The target is the MD-2-related lipid-recognition domain-containing protein from Digenea.

Target sequence: MLLPFVILTSLLSISLGQWMNPLYMDCGSKTGKVNSLEVVPCEGPSCTLHRGKNSTIKLGFQSNVFVQAGSVAVHGVIAHVPVPFSLDNSHICDFLTPSCPIQPNQLYMYTFSLLVHSSYPPIRLDIRWELRDDSGSDIACVQFPAQIHD

Starting binder: MEKPTEEELEEIGKLIGKIIEKGGGDFDEEDVEKVLDFFKKYELYIDFFIDDEEKEVPFDKNNKKFSKEELKSILKILAKIAKQ

Backbone model:
């Protein structure tokens, strides 16, 4: 009787304050599918990204194909214009659980902490995050609303 | 209404990225002019937050549309602020 109650209160605590999922859309996942997206910190359907601080993306996905390495691409969509953002490390495999290679139809979690550079303008945008297979096709494509702030 | 081509979107996206990465100090004025001309051509507007206050866009509250010179000035100011 006590174990179910403790589990319930633990789940409630997690849901109340640890992180918020943004509203997101699938922007063209082709050789896989998106299972989940979490952004930390994020306190609603649109995420505030603080300049000079890290924001963490947790992207759960499956691939329909074997992926040895793949790659990551990120864009800030500003006034409908996709502006490329350079990552210091665009290797999927350095941020993946379980590790590469990616097996078809298995659940994986991609976790990456993005430093919101102090040069970024304080605007509303969408963040587009793409995980690509070895052929350059999107395994997972998510797009979510954000704003850059101090 | 005329819509930008995918080639135009890619070109302008790269220019905006280049302007942002230079942080307002060493960007090419011609690049800024191309971005502003594109925004004017397609009647696009950027929704800005300035500081931590509730202000969304730095503009005259009697005019929601920016002129070419105002957009150019705002982009230069934002690039300069982002550099710091």
């Amino acid at each position: 009787m006590l174990l179910p109650f403790v589990i319930l209160t633990s789940l409630l605590s997690i849901s109340l304050g640890q992180w918020m999922n943004p509203l997101y859309m699938d922007c063209g996942s082709k050789t896989g599918k998106v299972n989940s997206l979490e952004v930390v910190p994020c306190e609603g359907p649109s995420c505030t990204l603080h300049r000079g601080k890290n924001s963490t993306i947790k992207l759960g996905f499956q691939s329909n194909v074997f992926v040895q390495a793949g790659s990551v691409a990120v864009h800030g969509v500003i006034a409908h214009v996709p502006v490329p953002f350079s990552l210091d490390n665009s290797h999927i495999c350095d941020f993946l659980t379980p590790s590469c290679p990616i097996q078809p139809n298995q659940l994986y979690m991609y976790t990456f902490s993005l430093l919101v550079h102090s040069s970024y303008p304080p605007i509303r945008l969408d963040i587009r995050w793409e995980l690509r297979d070895d052929s350059g096709s999107d395994i997972a494509c998510v797009q979510f609303p954000a704003q850059i702030h101090d | 209404m005329e819509k930008p081509t995918e080639e135009e979107l890619e070109e302008i996206g790269k220019l905006i990225g280049k302007i942002i990465e230079k942080g307002g100090g060493d960007f090419d004025e011609e690049d800024v002019e191309k971005v502003l001309d594109f925004f004017k051509k397609y009647e696009l507007y950027i929704d800005f937050f300035i500081d931590d206050e509730e202000k969304e866009v730095p503009f005259d509250k009697n005019n929601k549309k920016f002129s070419k010179e105002e957009l150019k000035s705002i982009l230069k100011i934002l690039a300069k602020i982002a550099k710091q």

Every structure and every change in binding described here comes from a computer model, and none is an experimental observation.

## Candidate 1: Position 16

What does I16->L do in the binder's first helix? The starting design has no reliable placement on the target, so I16 has no known partner.

Result: Predicted binding is essentially unchanged, and the swap is not kept. The binder still finds no definite position. Leucine only rearranges the carbons of isoleucine, probably too small a change to anchor it.

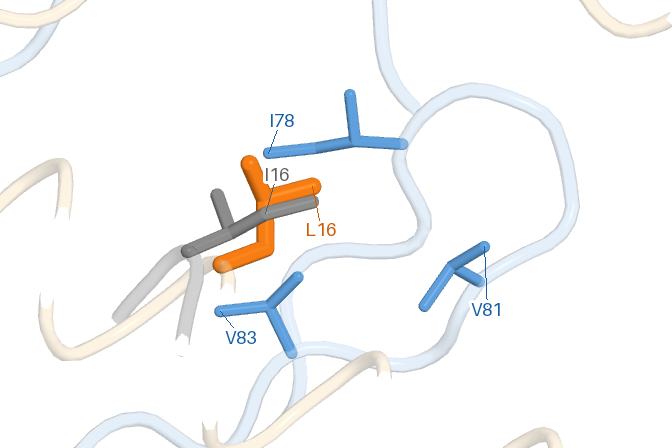
I16->L near target I78, V81 and V83, with the old side chain gray, the new one orange and target residues blue. Dashes in these pictures mark polar contacts in a single prediction; the discussion ignores those that don't recur across predictions.

## Candidate 2: Position 12

What about I12->M, a turn earlier in the same helix? I12 likewise has no contact that can be trusted.

Result: The swap is expected to help, and this becomes the best design so far. The binder now settles on the target, with M12 against target V81. Methionine is longer and more flexible than isoleucine, which may let it reach that hydrophobic strand residue.

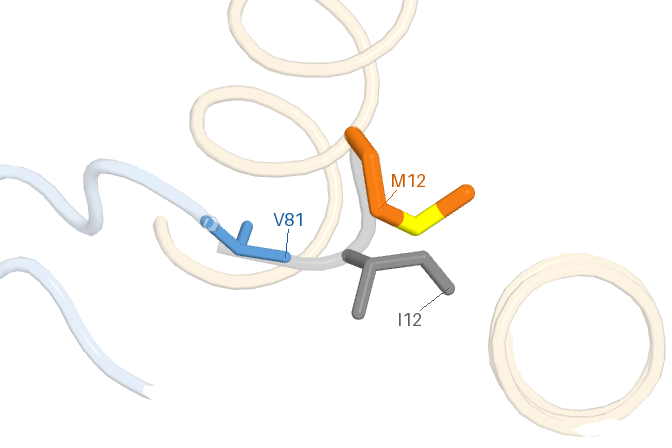
I12->M beside target V81.

## Candidate 3: Position 81

How does I81->M fare in the binder's third helix, where I81 rests on the target loop residues Y120 and P121?

Result: The predicted effect is neutral, so I81 stays. M81 keeps target Y120 but trades P121 for F85. Elsewhere, binder E54 hydrogen-bonds to target H149 and binder I77 meets target Y120, yet these additions bring no net gain.

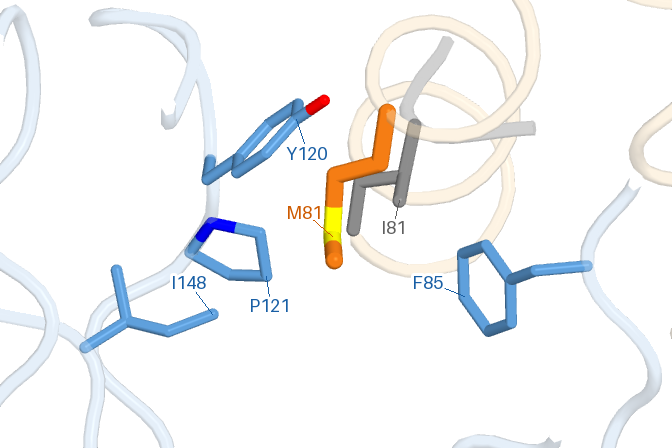
I81->M among target F85, Y120, P121 and I148.

## Candidate 4: Positions 39, 47 and 48

What follows from F39->W, D47->G and F48->V together? F39, in the second helix, touches target A79 and V81. In the binder's first strand, D47 forms a backbone hydrogen bond and a salt bridge with target R124, while F48 lies against target I123.

Result: This candidate is predicted to bind worse and is dropped. It loses its defined place on the target. Glycine removes the charge and may loosen the strand, valine shortens a hydrophobic contact, and tryptophan adds bulk; any of these could be responsible.

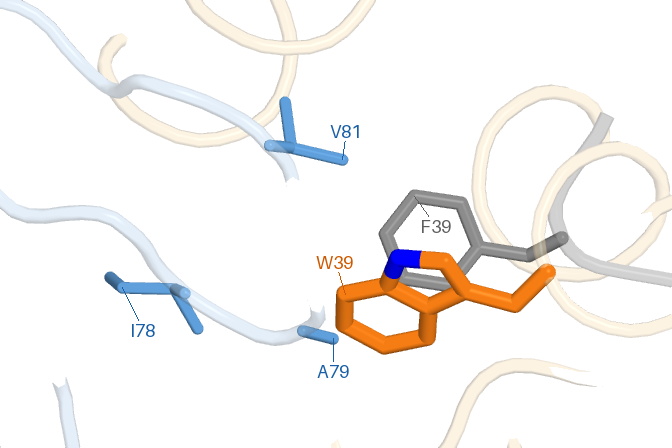
F39->W near target I78, A79 and V81.

## Candidate 5: Positions 9, 46 and 81

What if L9->V, I46->V and I81->V each remove a carbon? Binder L9, in the first helix, meets target V81; I46, in the first strand, meets target I78 and I123; and binder I81 meets target Y120 and P121.

Result: Predicted binding is weaker, and none of the swaps is retained. The model can no longer place the binder reliably. Shortening several hydrophobic side chains plausibly leaves gaps, though their individual costs are unknown.

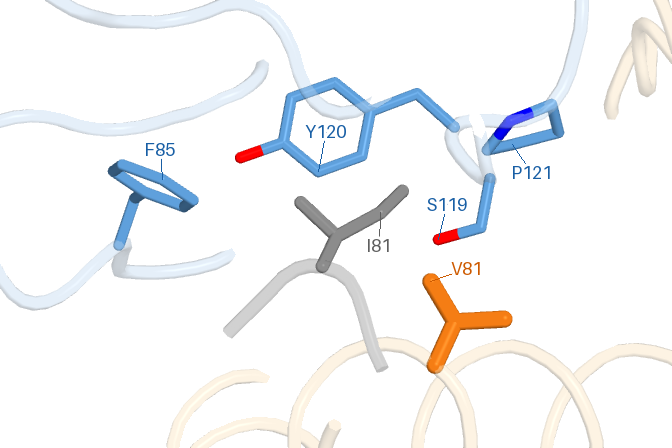
I81->V overlaid on the earlier pose, with target F85, S119, Y120 and P121.

## Candidate 6: Position 77

In the third helix, I77 presses against target P121. What happens when I77->G removes that side chain?

Result: The swap is predicted to boost binding and is carried forward. G77 only grazes target S119, Y120 and P121. Binder I20 gains a contact with target F85, while binder F49 loses one with target I123. Glycine usually destabilizes a helix, but here the freed space may let the binder seat itself better against the loop.

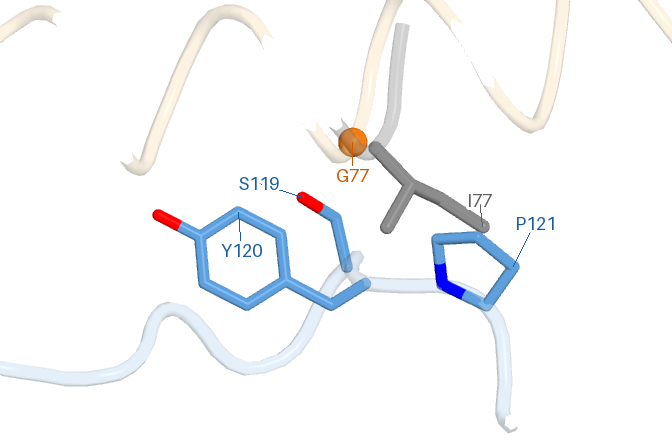
I77->G by target S119, Y120 and P121, with the old binder overlaid on the new pose.

## Candidate 7: Position 46

Binder I46 sits against target I78 and I123. What does I46->T, which keeps the branching but introduces a hydroxyl, do there?

Result: The predicted effect is negative, so isoleucine remains. T46 leaves both partners for target A79. Although binder I74 picks up target I123, binder I20 loses target F85, binder F49 loses target Q147, and the backbone bond from binder D47 to target R124 disappears. A shorter, polar side chain probably anchors the strand poorly on this hydrophobic patch.

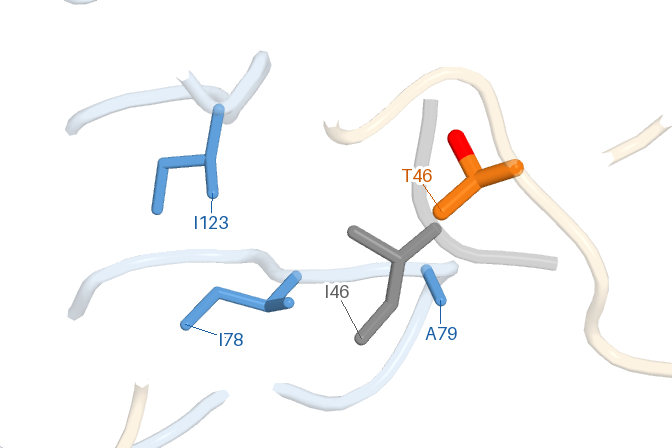
I46->T with target I78, A79 and I123.

## Candidate 8: Position 77

How does G77->S compare, given that glycine only brushes target S119, Y120 and P121?

Result: The candidate is predicted to bind about equally well, and G77 stays. S77 contacts target P121, while binder I20 parts from target F85. With serine matching glycine, and glycine ahead of isoleucine, this position appears to suit small residues.

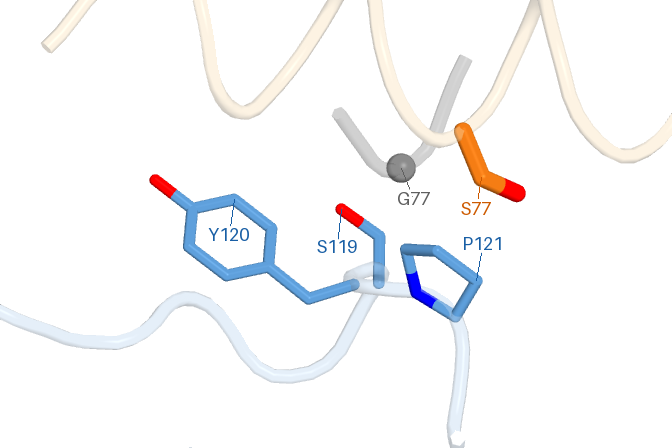
G77->S next to target S119, Y120 and P121.

## Candidate 9: Positions 10, 39 and 81

What comes of E10->W, F39->Q and I81->W? E10, in the first helix, just reaches target P82 and R128. F39 contacts target A79 and V81, and binder I81 now lies on target F85 and Y120.

Result: Predicted binding is far weaker, and the candidate is set aside. No dependable binding position survives. The tryptophans may crowd the interface, and glutamine puts a polar group against hydrophobic partners, but these effects cannot be separated.

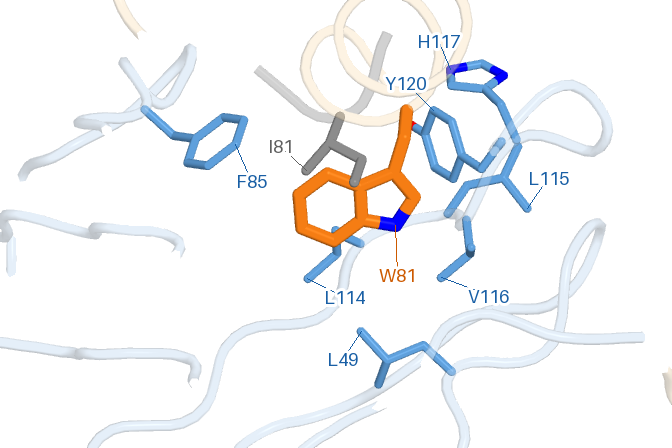
I81->W overlaid on the earlier pose, near target residues including F85, L114, H117 and Y120.

## Candidate 10: Positions 48, 49 and 80

How do F48->V, F49->W and K80->I work together? F48 touches target I123. Its strand neighbor F49 bonds backbone to backbone with target P122 and contacts target R124, Q147 and H149. K80, in the third helix, lies along target H117 and S119.

Result: The combination is expected to hurt and is not adopted. W49 keeps the old contacts, leans on P122 and hydrogen-bonds to H149, and binder L78 gains target P121. However, V48 only skims target P122 and I123, and I80 has no lasting partner. Binder L9, I20 and F39 lose target H80, F85 and V81, respectively. These scattered losses may outweigh the gains.

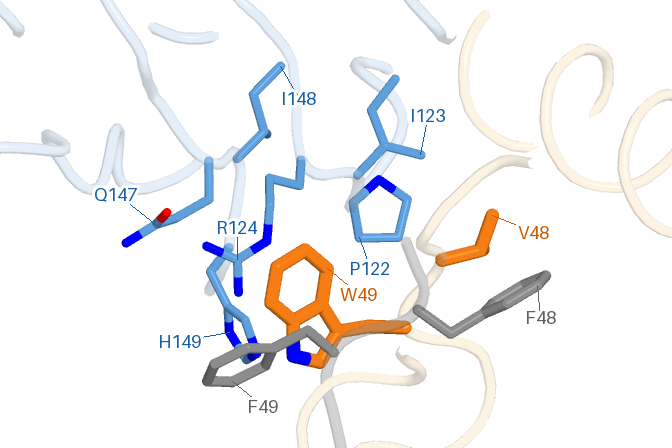
F49->W and F48->V near target P122, I123, R124, Q147 and H149, with the old binder overlaid on the new pose.

## Candidate 11: Positions 11 and 81

What happens when E11->N accompanies I81->M? E11, in the first helix, makes no consistent target contact, while binder I81 touches target F85 and Y120.

Result: The pair is predicted to boost binding greatly, giving a new best design so far. N11 also stays clear of the target, but M81 extends to target P121 and I148 while keeping F85 and Y120. Binder F49, L78 and Q84 gain target P122, P121 and Y120, respectively.

Flexible methionine seems to fill this hydrophobic site well, yet the same swap alone was neutral in candidate 3. The space opened by G77, the charge removed at position 11, or both may make the difference, so neither swap earns sole credit.

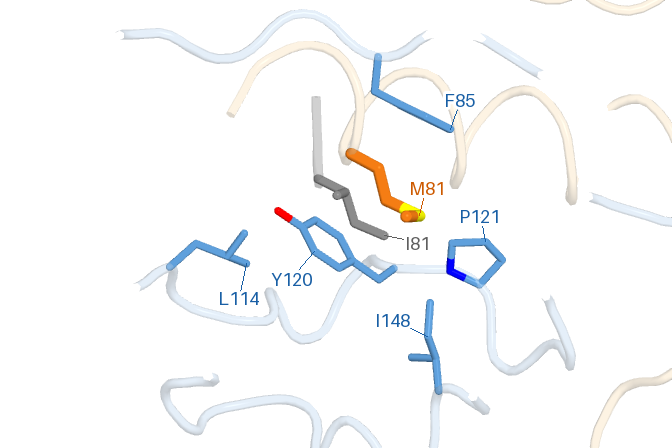
I81->M among target F85, L114, Y120, P121 and I148.

## Candidate 12: Position 80

What does K80->I do by itself, now that lysine contacts target H117 and Y120?

Result: Predicted binding holds level, and K80 is retained. I80 keeps both partners and adds target S119. Lysine's carbon chain and isoleucine may offer comparable surfaces, with the charge contributing little.

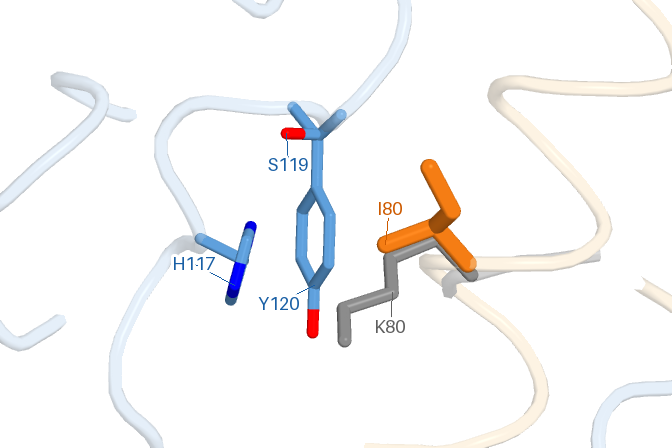
K80->I beside target H117, S119 and Y120.

## Candidate 13: Position 46

What is the effect of I46->R, where isoleucine still meets target I78 and I123?

Result: The swap is predicted to diminish binding sharply and is discarded. The binder's placement becomes uncertain. A long, charged side chain is probably hard to accommodate between these isoleucines, which agrees with the hydrophobic preference suggested by threonine.

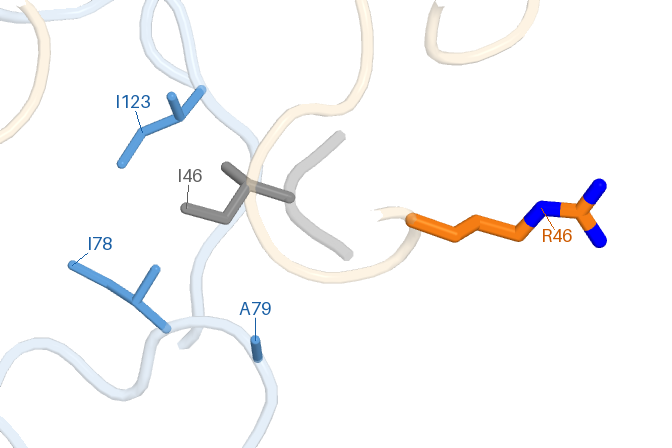
I46->R overlaid on the earlier pose, with target I78, A79 and I123.

## Candidate 14: Positions 45 and 49

How do Y45->K and F49->W fare? Y45, in a binder loop, only grazes target A79. F49 has its backbone bond to target P122 and contacts target P122, I123, Q147 and H149.

Result: No appreciable change in binding is predicted, so neither swap is kept. K45 remains marginal, and W49 preserves the contacts while adding a hydrogen bond to target H149. Either aromatic ring seems to fit, and the extra bond brings no evident advantage.

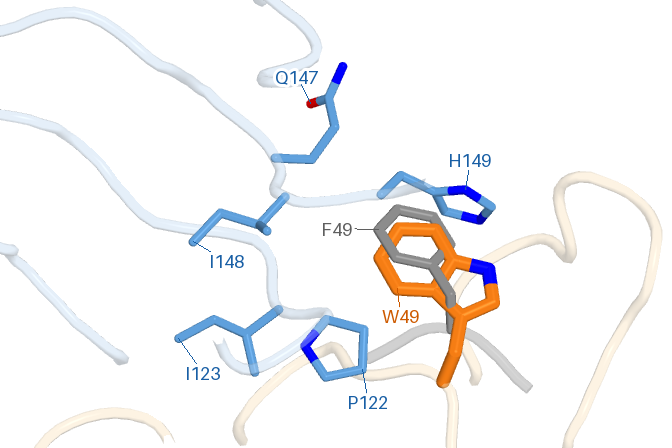
F49->W near target P122, I123, Q147, I148 and H149.

## Candidate 15: Positions 47, 48 and 49

What if D47->E, F48->A and F49->W rewrite this stretch of strand? D47 contacts target R124 and bonds to its backbone. F48 rests on target P122 and I123, and F49 has the contacts just described.

Result: This candidate is predicted to bind better, and all three swaps are carried forward. E47 keeps the backbone bond and forms a salt bridge with R124, perhaps through glutamate's longer reach. W49 retains phenylalanine's contacts. A48 scarcely meets the target, but binder I74 gains target I123, possibly using the vacated room. The gain belongs to the set, since none of these swaps is tested alone.

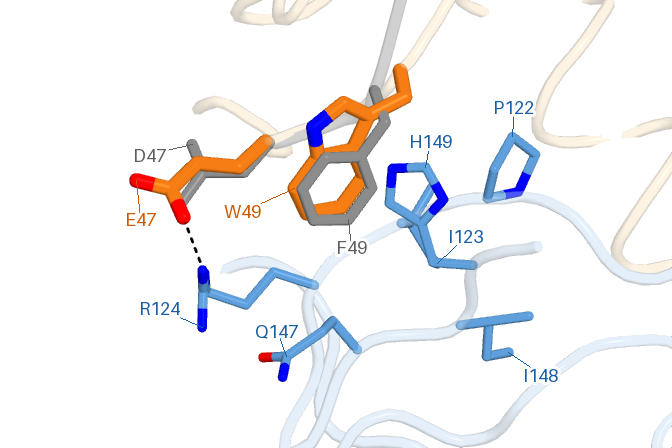
F49->W and D47->E with target P122, I123, R124, Q147 and H149.

## Candidate 16: Position 39

Binder F39 now touches target A79. What does F39->W do without other swaps?

Result: The predicted effect is strongly negative, so phenylalanine stays. W39 still touches A79, and the contacts do not explain the drop. The larger ring might strain the binder's own packing.

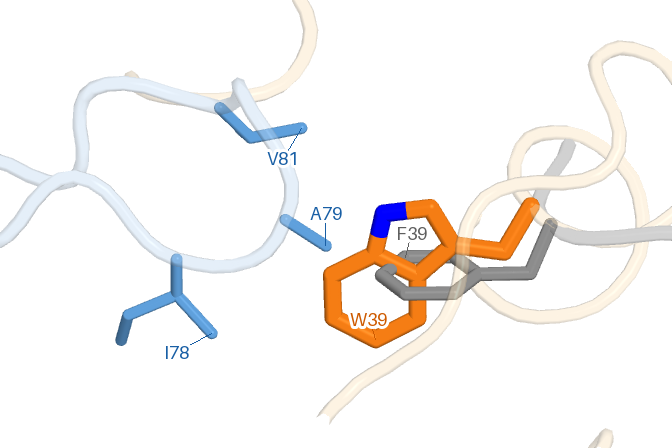
F39->W near target I78, A79 and V81.

## Candidate 17: Position 78

In the third helix, binder L78 lies against target I78 and P121. What follows from L78->Q?

Result: The candidate is predicted to bind worse and is not kept. Q78 holds no stable contact, and the binder shifts. Its I16 and I20 gain target V81 and P121, but its L9, I74 and M81 lose target H80, I123 and F85, respectively. A polar amide probably cannot replace leucine as a hydrophobic anchor.

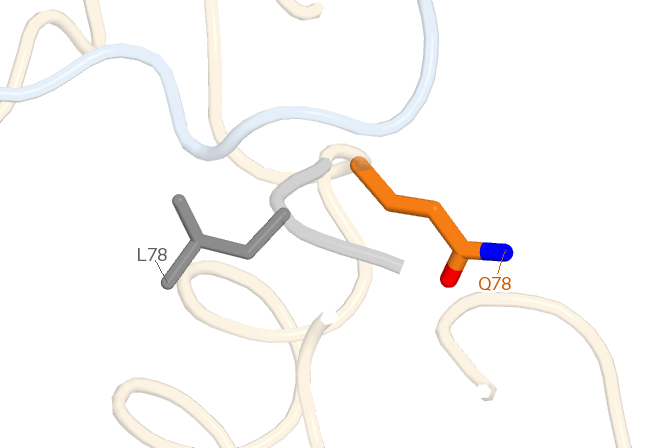
L78->Q, with the old binder overlaid on the new pose.

## What this target wants

The best design overall is candidate 15, carrying E11->N, I12->M, D47->E, F48->A, F49->W, I77->G and I81->M. It has a confidently modelled interface and is predicted to bind far better than the start.

Final binder: MEKPTEEELENMGKLIGKIIEKGGGDFDEEDVEKVLDFFKKYELYIEAWIDDEEKEVPFDKNNKKFSKEELKSILKGLAKMAKQ

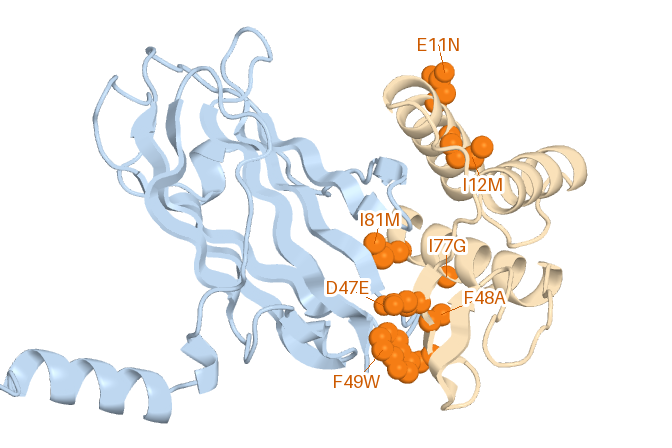
The final complex, with the target pale blue, the binder pale orange and side chains that differ from the start as orange spheres.

The predictions favor a broad hydrophobic face. In the binder's first helix, L9 and M12 cover target V81, while I16 and I20 meet target V83 and F85. Binder F39 rests on target A79. Binder I46, I74 and L78 cover the patch formed by target I78, P121 and I123, and flexible binder M81 reaches target F85, Y120, P121 and I148.

They also favor a binder strand that bonds to the target backbone at P122 and R124, with an acidic side chain at binder position 47 for R124 and an aromatic one at 49 for Q147 and H149. A small residue suits binder position 77, alanine is tolerated at 48 alongside E47 and W49, and 80 accepts lysine or isoleucine.

The predictions argue against polar or charged residues at binder position 46, glutamine at 78, tryptophan at 39, and shortening the hydrophobic side chains at 9, 46 and 81 together.